Engineer: The target is UPF0122 protein HEPPS_02230 from Candidatus Hepatoplasma crinochetorum: MNIKKINKLSKLTKYFDLYKLLLTEKQQQLFELYYFKDYSLTEIASFHNVSRTSVYDILKTAERNLVDLENKLKLNEINEELIKLIDKIEDKKLRDDFFNLLKKY

The starting nanobody, numbered sequentially, is: QVQLVESGGGSVQAGGSLRLSCAASGSTLIIYIMGWFRQAPGKEREGVAALNVKYGITYYADSVKGRFTVSLDNAKNTVYLQMNSLKPEDTALYYCAATYGSSFFDSLGGGVDYWGQGTQVTVSA

Modelled complex:
């Protein structure tokens, strides 16, 4: 198993969770089938009666869009920095309230 | 911070089964990936299995595919490793691991934010 590929998939999954509503419905659907359901490009192409190349192109565009959105909006970067700061809060109730707020959005 | 406590290790004959548990406590809402590493005597620590806690996506080392299953009980903040068809080669100290980041399956565990203390699994021929 290629570790760089696994870490890339994990990063794209975090970005997808943040930005999926800014993708087209087709991009969302194909991303989920490929990355969450582990279908092959060929299987997805068969399901949608399109070429394997078309599925690949849509997925690559979705991936590029997710990376571009994070490069511009930085929501993942901000959330990770916020987690570090919130984790230092001694008051458990206040700390938990902040974590719940982050999870909500 | 997050604390991880492993249990369920022990000795078993080859072909047997064991179930490891890892209970997470503390700031567990931030955990994105949980999983298992192992280290055999004289060998480097290696990733065994992991899951993404939000989407349930699982990852396995090739050496354990089809034999090991990782799962999560969200209500208990507990990840499990069901180990079937055990081989002497599976003998190792098994570590629970967790991260709030997106990098987990590093060969040396470089993307792991929180480690357990480990539980020994010994498989006799």
């Amino acid at each position: 198993m290629n570790i760089k590929k696994i870490n890339k998939l994990s990063k794209l999954t975090k970005y997808f969770d943040l930005y999926k509503l800014l993708l087209t419905e087709k991009q969302q659907q194909l991303f989920e089938l490929y990355y969450f359901k582990d279908y092959s490009l060929t299987e997805i192409a068969s399901f949608h009666n399109v070429s394997r190349t078309s599925v690949y192109d849509i997925l690559k565009t979705a991936e590029r869009n997710l990376v571009d959105l994070e490069n511009k909006l930085k929501l993942n970067e901000i959330n990770e920095e916020l987690i570090k700061l919130i984790d230092k809060i001694e008051d458990k109730k206040l700390r938990d309230d902040f974590f719940n707020l982050l999870k909500k959005y | 911070q997050v604390q991880l406590v492993e249990s369920g290790g022990g000795s078993v004959q080859a072909g047997g089964s064991l179930r490891l548990s890892c209970a997470a406590s503390g700031s567990t809402l931030i955990i994105y990936i949980m999983g298992w590493f192992r280290q055999a005597p004289g060998k480097e620590r290696e990733g065994v299995a992991a899951l993404n806690v939000k989407y349930g996506i699982t990852y396995y080392a090739d050496s354990v595919k089809g034999r090991f299953t990782v799962s999560l009980d969200n209500a208990k903040n507990t990840v499990y490793l069901q180990m079937n068809s055990l081989k002497p080669e599976d003998t190792a100290l098994y570590y629970c691991a967790a991260t709030y980041g997106s990098s987990f399956f590093d060969s040396l565990g470089g993307g792991v934010d929180y480690w357990g203390q480990g539980t020994q699994v010994t498989v006799s021929a």

Analyst: Every structure and every verdict on binding here comes from prediction, not measurement.

Engineer: What does Y100F+S103E do in the binder's CDR3?

Analyst: It scores about level with the parent sequence, which stays. F100 keeps the backbone hydrogen bond to target K14 and the packing on I83 and K84, adding E80. E103 rests on target N7, which serine only grazes, and forms a salt bridge with K11. The extra contacts bring no clear gain.

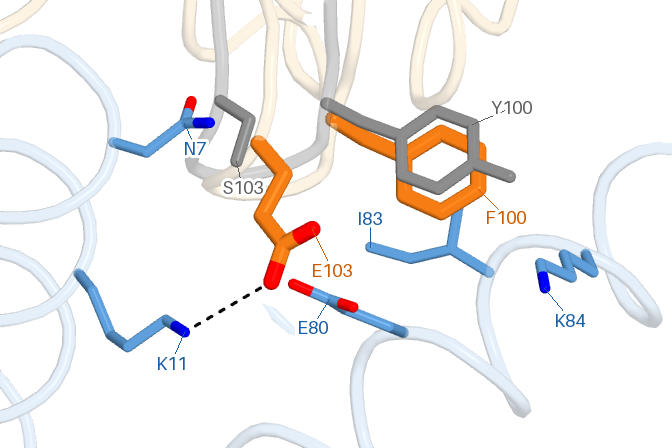
Y100F+S103E, with old side chains gray, new ones orange, and target N7, K11, E80, I83 and K84 blue. Each close-up shows one of several predicted models, with close polar atoms joined by dashes; the text counts only contacts that most of the models share.

Engineer: And K54Y, in CDR2?

Analyst: That candidate is a poorer predicted binder. Tyrosine cannot replace lysine's salt bridge to target D17, a likely cause, though the new complex has no reliable model.

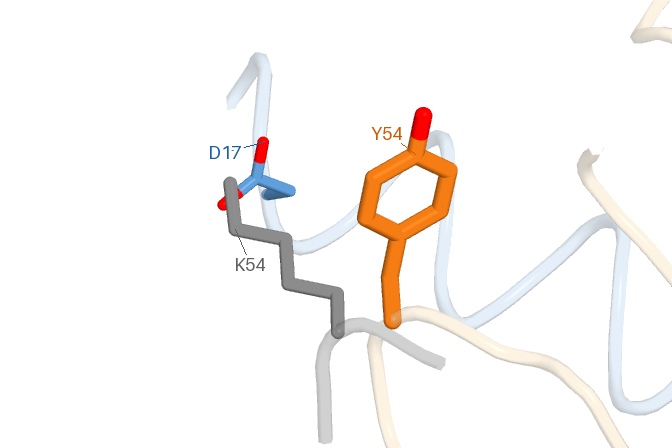
K54Y beside target D17.

Engineer: How about I33Q+Y55L?

Analyst: It scores far below the parent sequence, and its placement is uncertain. Binder I33 only brushes target S10, whereas Y55 lies against T13, D17 and F36 and hydrogen-bonds to D17. Losing that ring and hydroxyl plausibly hurts, but I33Q may contribute.

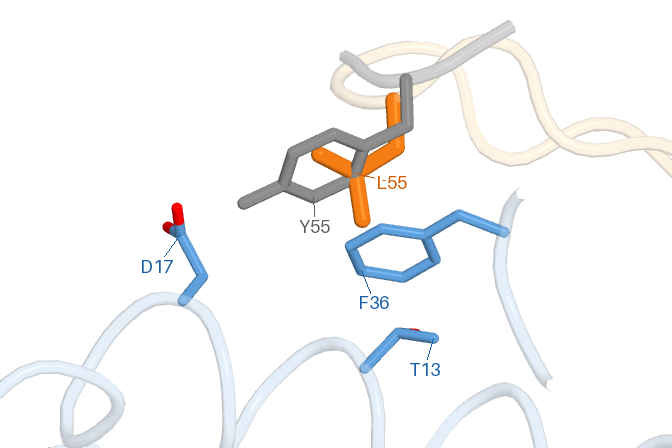
Y55L with target T13, D17 and F36.

Engineer: What about S27K in CDR1?

Analyst: It is computed to be unfavorable. The serine hydrogen-bonds to target D87 and R95 and touches F99. A long, positive side chain may fit badly beside R95, although no dependable pose shows this.

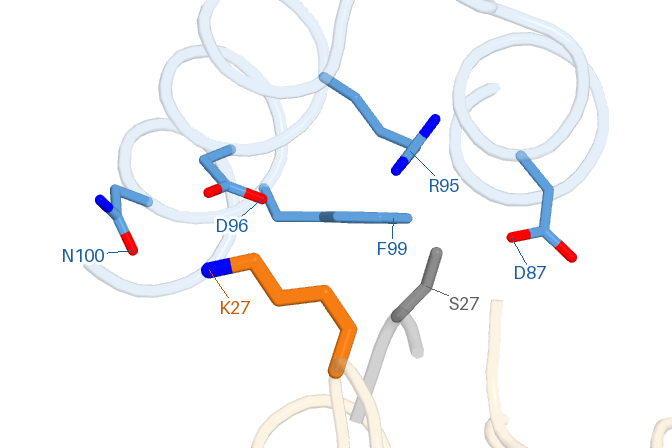
S27K among target D87, R95, D96, F99 and N100.

Engineer: What happens with Y100G?

Analyst: It scores below the parent sequence. The new geometry is unresolved, but glycine has no ring to cover target I83 and K84, and it may loosen the backbone that bonds to K14.

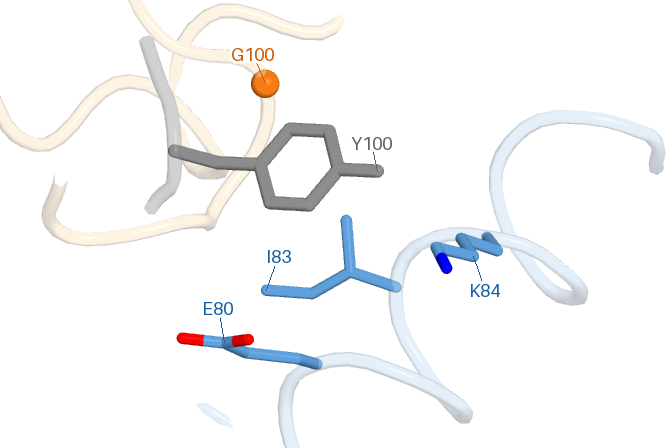
Y100G laid onto the parent's pose, with target E80, I83 and K84.

Engineer: And I33P+S102V?

Analyst: This is a poorer predicted binder, with no trustworthy pose. Binder I33 sits lightly against target S10, while S102 bonds to S10 through the backbone and contacts K11 and K14. Either proline or branched valine could distort its loop.

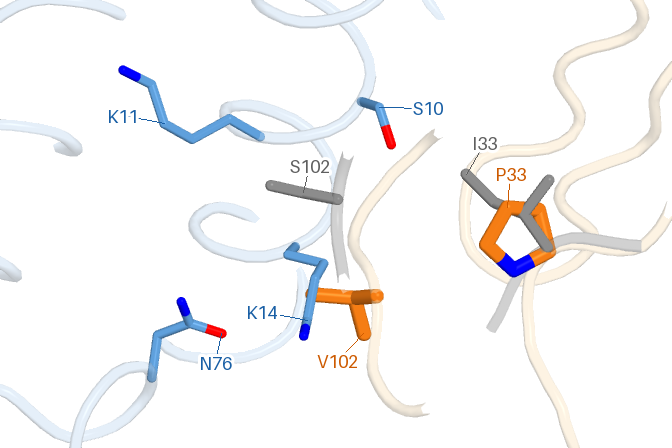
I33P+S102V laid onto the parent's pose, near target S10, K11, K14 and N76.

Engineer: How does I30S+F105D fare?

Analyst: The pair is computed to be unfavorable. Binder I30 covers hydrophobic target I83 and F99, while F105 only skims I3 and N7. Serine probably covers that hydrophobic patch less well, but the pose is uncertain and neither mutation is isolated.

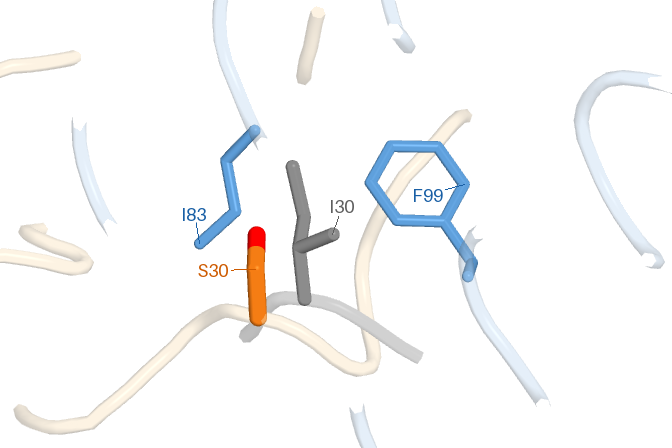
I30S beside target I83 and F99.

Engineer: And S102K+F105S?

Analyst: That scores below the parent sequence and cannot be placed reliably. Lysine may be repelled by target K11 and K14, the neighbors of binder S102. Removing the lightly engaged F105 ring has an unknown share.

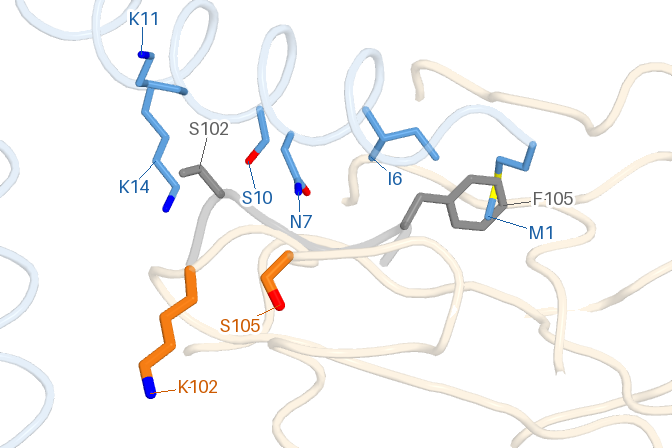
S102K+F105S with target I6, N7, S10, K11 and K14.

Engineer: What comes of L29M+Y114N?

Analyst: A poorer predicted binder. In the parent sequence, L29 leans on target F99 and Y114 just reaches D87. Without a credible new pose, the contacts leave the loss unexplained.

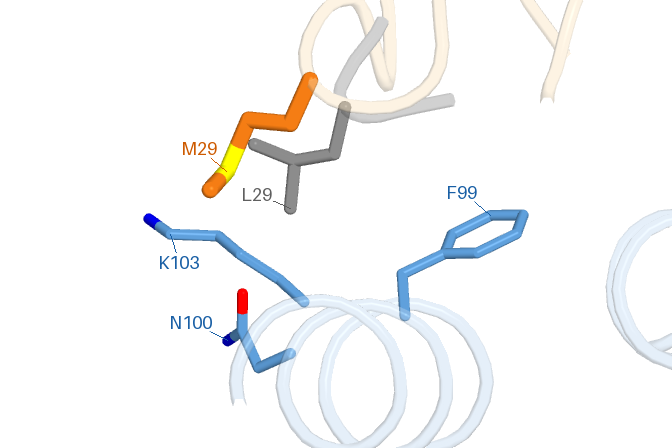
L29M near target F99, N100 and K103.

Engineer: What about S27V+Y55L?

Analyst: It is computed to be unfavorable, with uncertain geometry. Both mutations remove hydroxyls from hydrogen-bonding positions: binder S27 pairs with target D87 and R95, and Y55 with target D17. Either loss could matter.

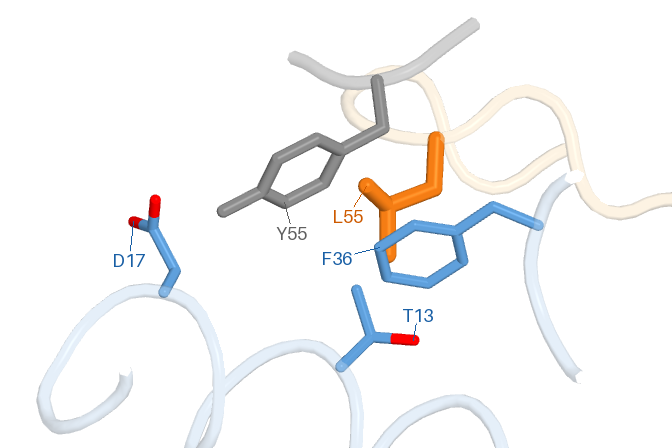
Y55L beside target T13, D17 and F36.

Engineer: And L29F+N52I?

Analyst: This candidate is a far better predicted binder and becomes the parent sequence. In CDR1, F29 keeps leucine's contact with target F99 and extends to K103. In CDR2, I52 settles against target S10, where asparagine only grazes T13. Fuller nonpolar packing may explain the gain, but neither mutation can be credited alone.

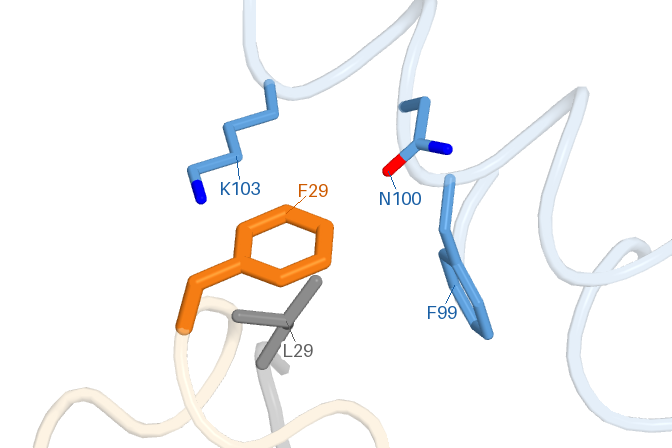
L29F with target F99, N100 and K103.

Engineer: From there, what does Y55D+Y59S do?

Analyst: It scores far below the new parent sequence. D55 still touches target F36 but loses the packing and hydrogen bond with D17, which may repel it. S59 keeps only target I6, where tyrosine spans M1, I6 and L9. Both mutations strip aromatic surface from CDR2.

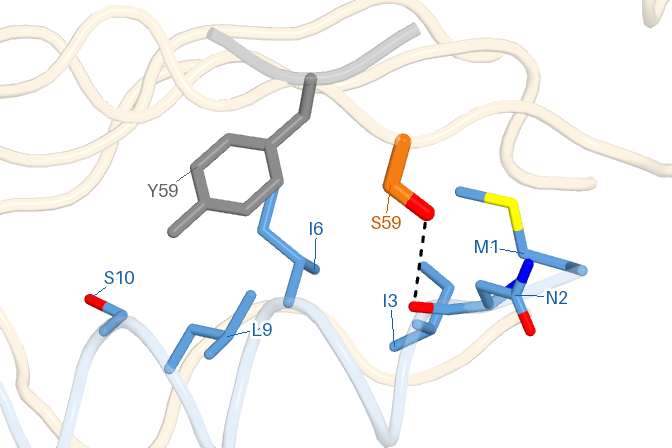
Y59S with target M1, N2, I3, I6, L9 and S10.

Engineer: How about S27G+Y114P?

Analyst: It is computed to be strongly unfavorable. G27 gives up the contact with target F99, and P114 loses the hydrogen bond that tyrosine now makes to D87. The binder shifts: its T28 picks up both target residues, while its Q1 and F29 lose contacts. Altered backbone flexibility may be responsible.

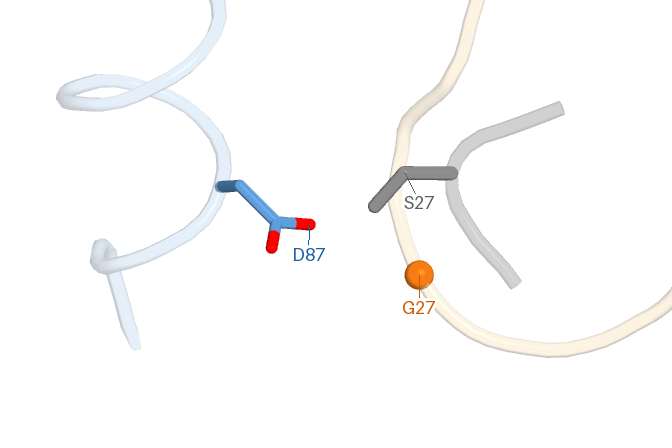
S27G near target D87, with the old binder laid onto the new pose.

Engineer: And Y32P?

Analyst: That is a far poorer predicted binder, with no convincing pose. Binder Y32 hydrogen-bonds to target T13 and the K14 backbone while lying along K14. Proline lacks that reach and may also bend CDR1.

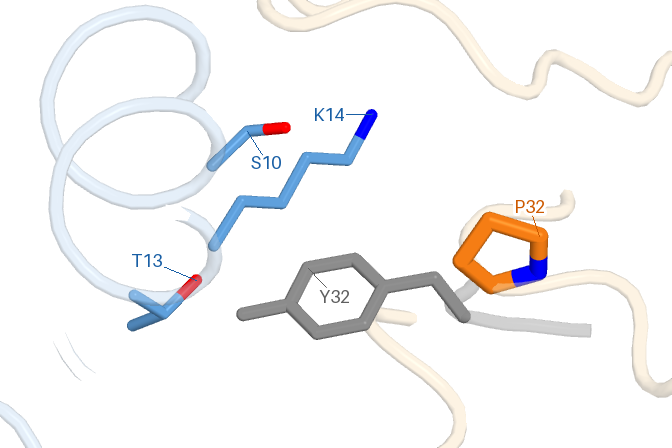
Y32P beside target S10, T13 and K14.

Engineer: What does F29Q change?

Analyst: It scores about the same, so F29 stays. Glutamine keeps target F99 and trades the K103 contact for a hydrogen bond to N100, while binder S27 gains one to target D96. Position 29 apparently does not require a ring.

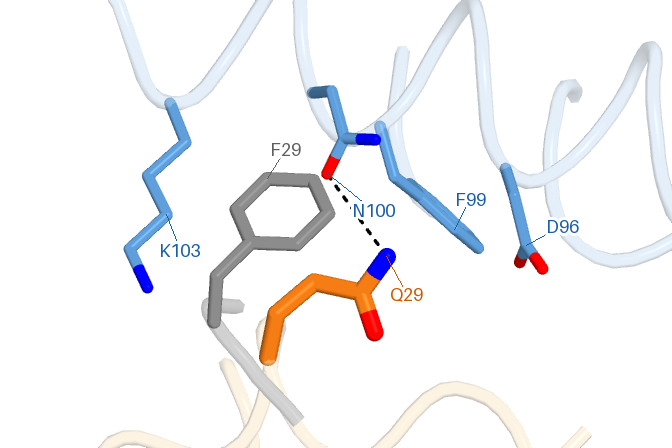
F29Q among target D96, F99, N100 and K103.

Engineer: And G101F+F105W?

Analyst: The candidate scores far below the parent sequence. F101 presses on target E80, which glycine hardly reaches, and W105 exchanges packing on I6 for a backbone hydrogen bond to N7. Meanwhile binder Y100 loses target E80 and binder S102 loses target K11, suggesting that the added bulk disturbs CDR3.

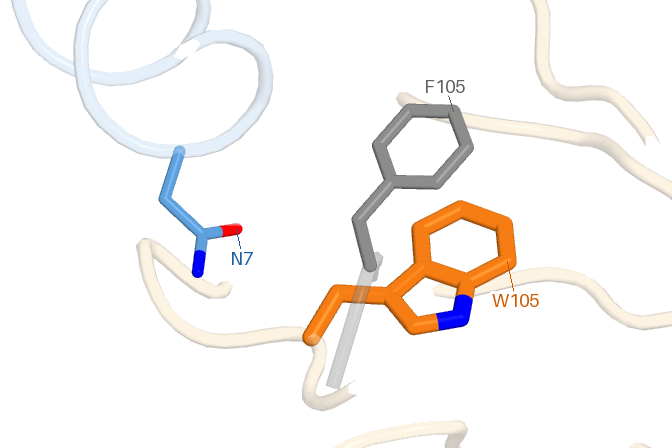
F105W near target N7, with the old binder laid onto the new pose.

Engineer: What about S102Y?

Analyst: It is computed to be favorable and is carried forward. Tyrosine retains serine's contacts with target S10 and K11 and adds K14 and Y15. A neutral, flat ring probably suits the lysines' hydrocarbon stems and the neighboring aromatic. Valine and lysine lack that shape, though their candidates carry other mutations too.

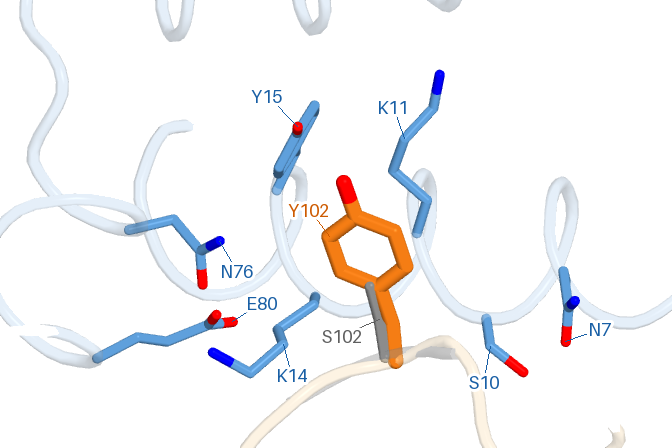
S102Y with target S10, K11, K14 and Y15.

Engineer: And F105D+D113N?

Analyst: It scores above the parent sequence and replaces it. D105 only brushes target N7, giving up phenylalanine's packing on M1, I3 and I6, and position 113 has no stable contact before or after. Elsewhere, binder I33 gains target I6, and binder Y59 and Y60 engage target M1. The target's N-terminus may settle better against the binder, but the cause is unclear.

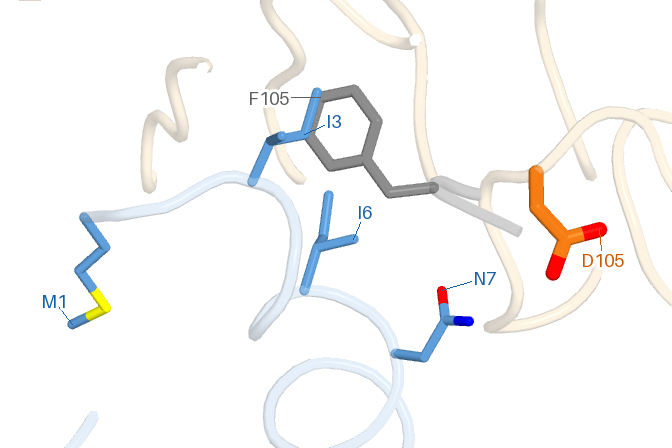
F105D near target M1, I3, I6 and N7.

Engineer: How does Y32I fare?

Analyst: It is a far poorer predicted binder. Isoleucine still touches target K14 but loses S10 and the hydrogen bonds to T13 and the K14 backbone. Binder Y55 and Y102 also lose packing on target D17 and Y15, respectively. Hydrophobicity alone seems insufficient here.

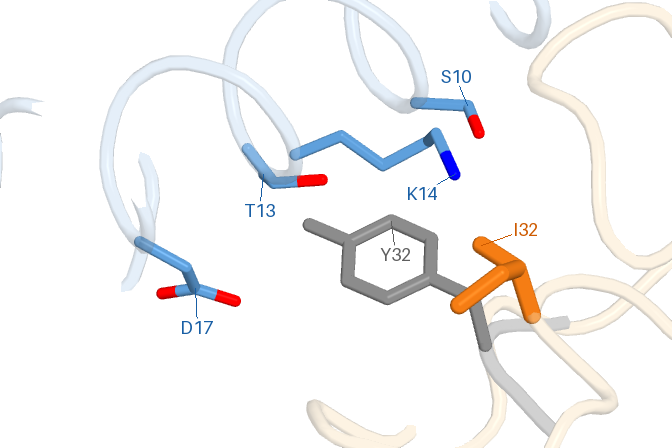
Y32I with target S10, T13, K14 and D17.

Engineer: Which design is best overall?

Analyst: The one carrying L29F+N52I+S102Y+F105D+D113N, a far better predicted binder than the start, with a confidently modelled interface: QVQLVESGGGSVQAGGSLRLSCAASGSTFIIYIMGWFRQAPGKEREGVAALIVKYGITYYADSVKGRFTVSLDNAKNTVYLQMNSLKPEDTALYYCAATYGYSFDDSLGGGVNYWGQGTQVTVSA

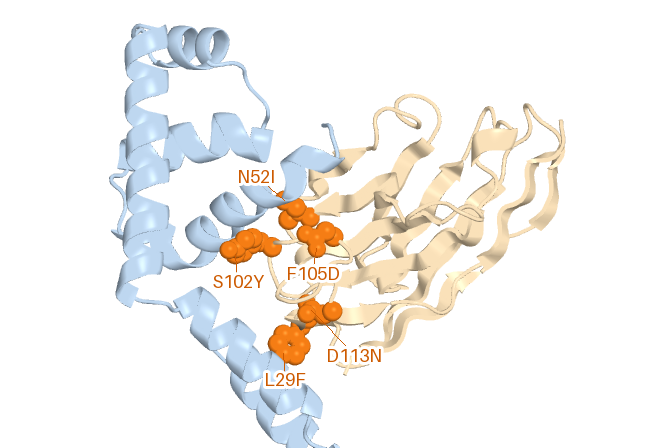
The final complex, with the target pale blue, the binder pale orange and the mutated side chains as orange spheres.

Engineer: So what does this target want from a binder?

Analyst: The predictions favor tyrosines along the target's N-terminal helix. The clearest cases are binder Y32, which both packs and hydrogen-bonds, and Y102, with paired mutations also supporting Y55 and Y59. They favor a positive residue at binder 54 facing target D17, a small polar one at 27, and a ring at 100 over target I83. Around target F99, hydrophobic binder I30 appears useful, and position 29 accepts phenylalanine or glutamine. I52, D105 and N113 belong to favorable pairs, without individual proof.

They disfavor glycine or proline at the contact positions tried, and added bulk at 101 and 105 together. Placing like charges near target D17, K11 or K14 also looks risky, and extra contacts alone do not guarantee a better predicted binder.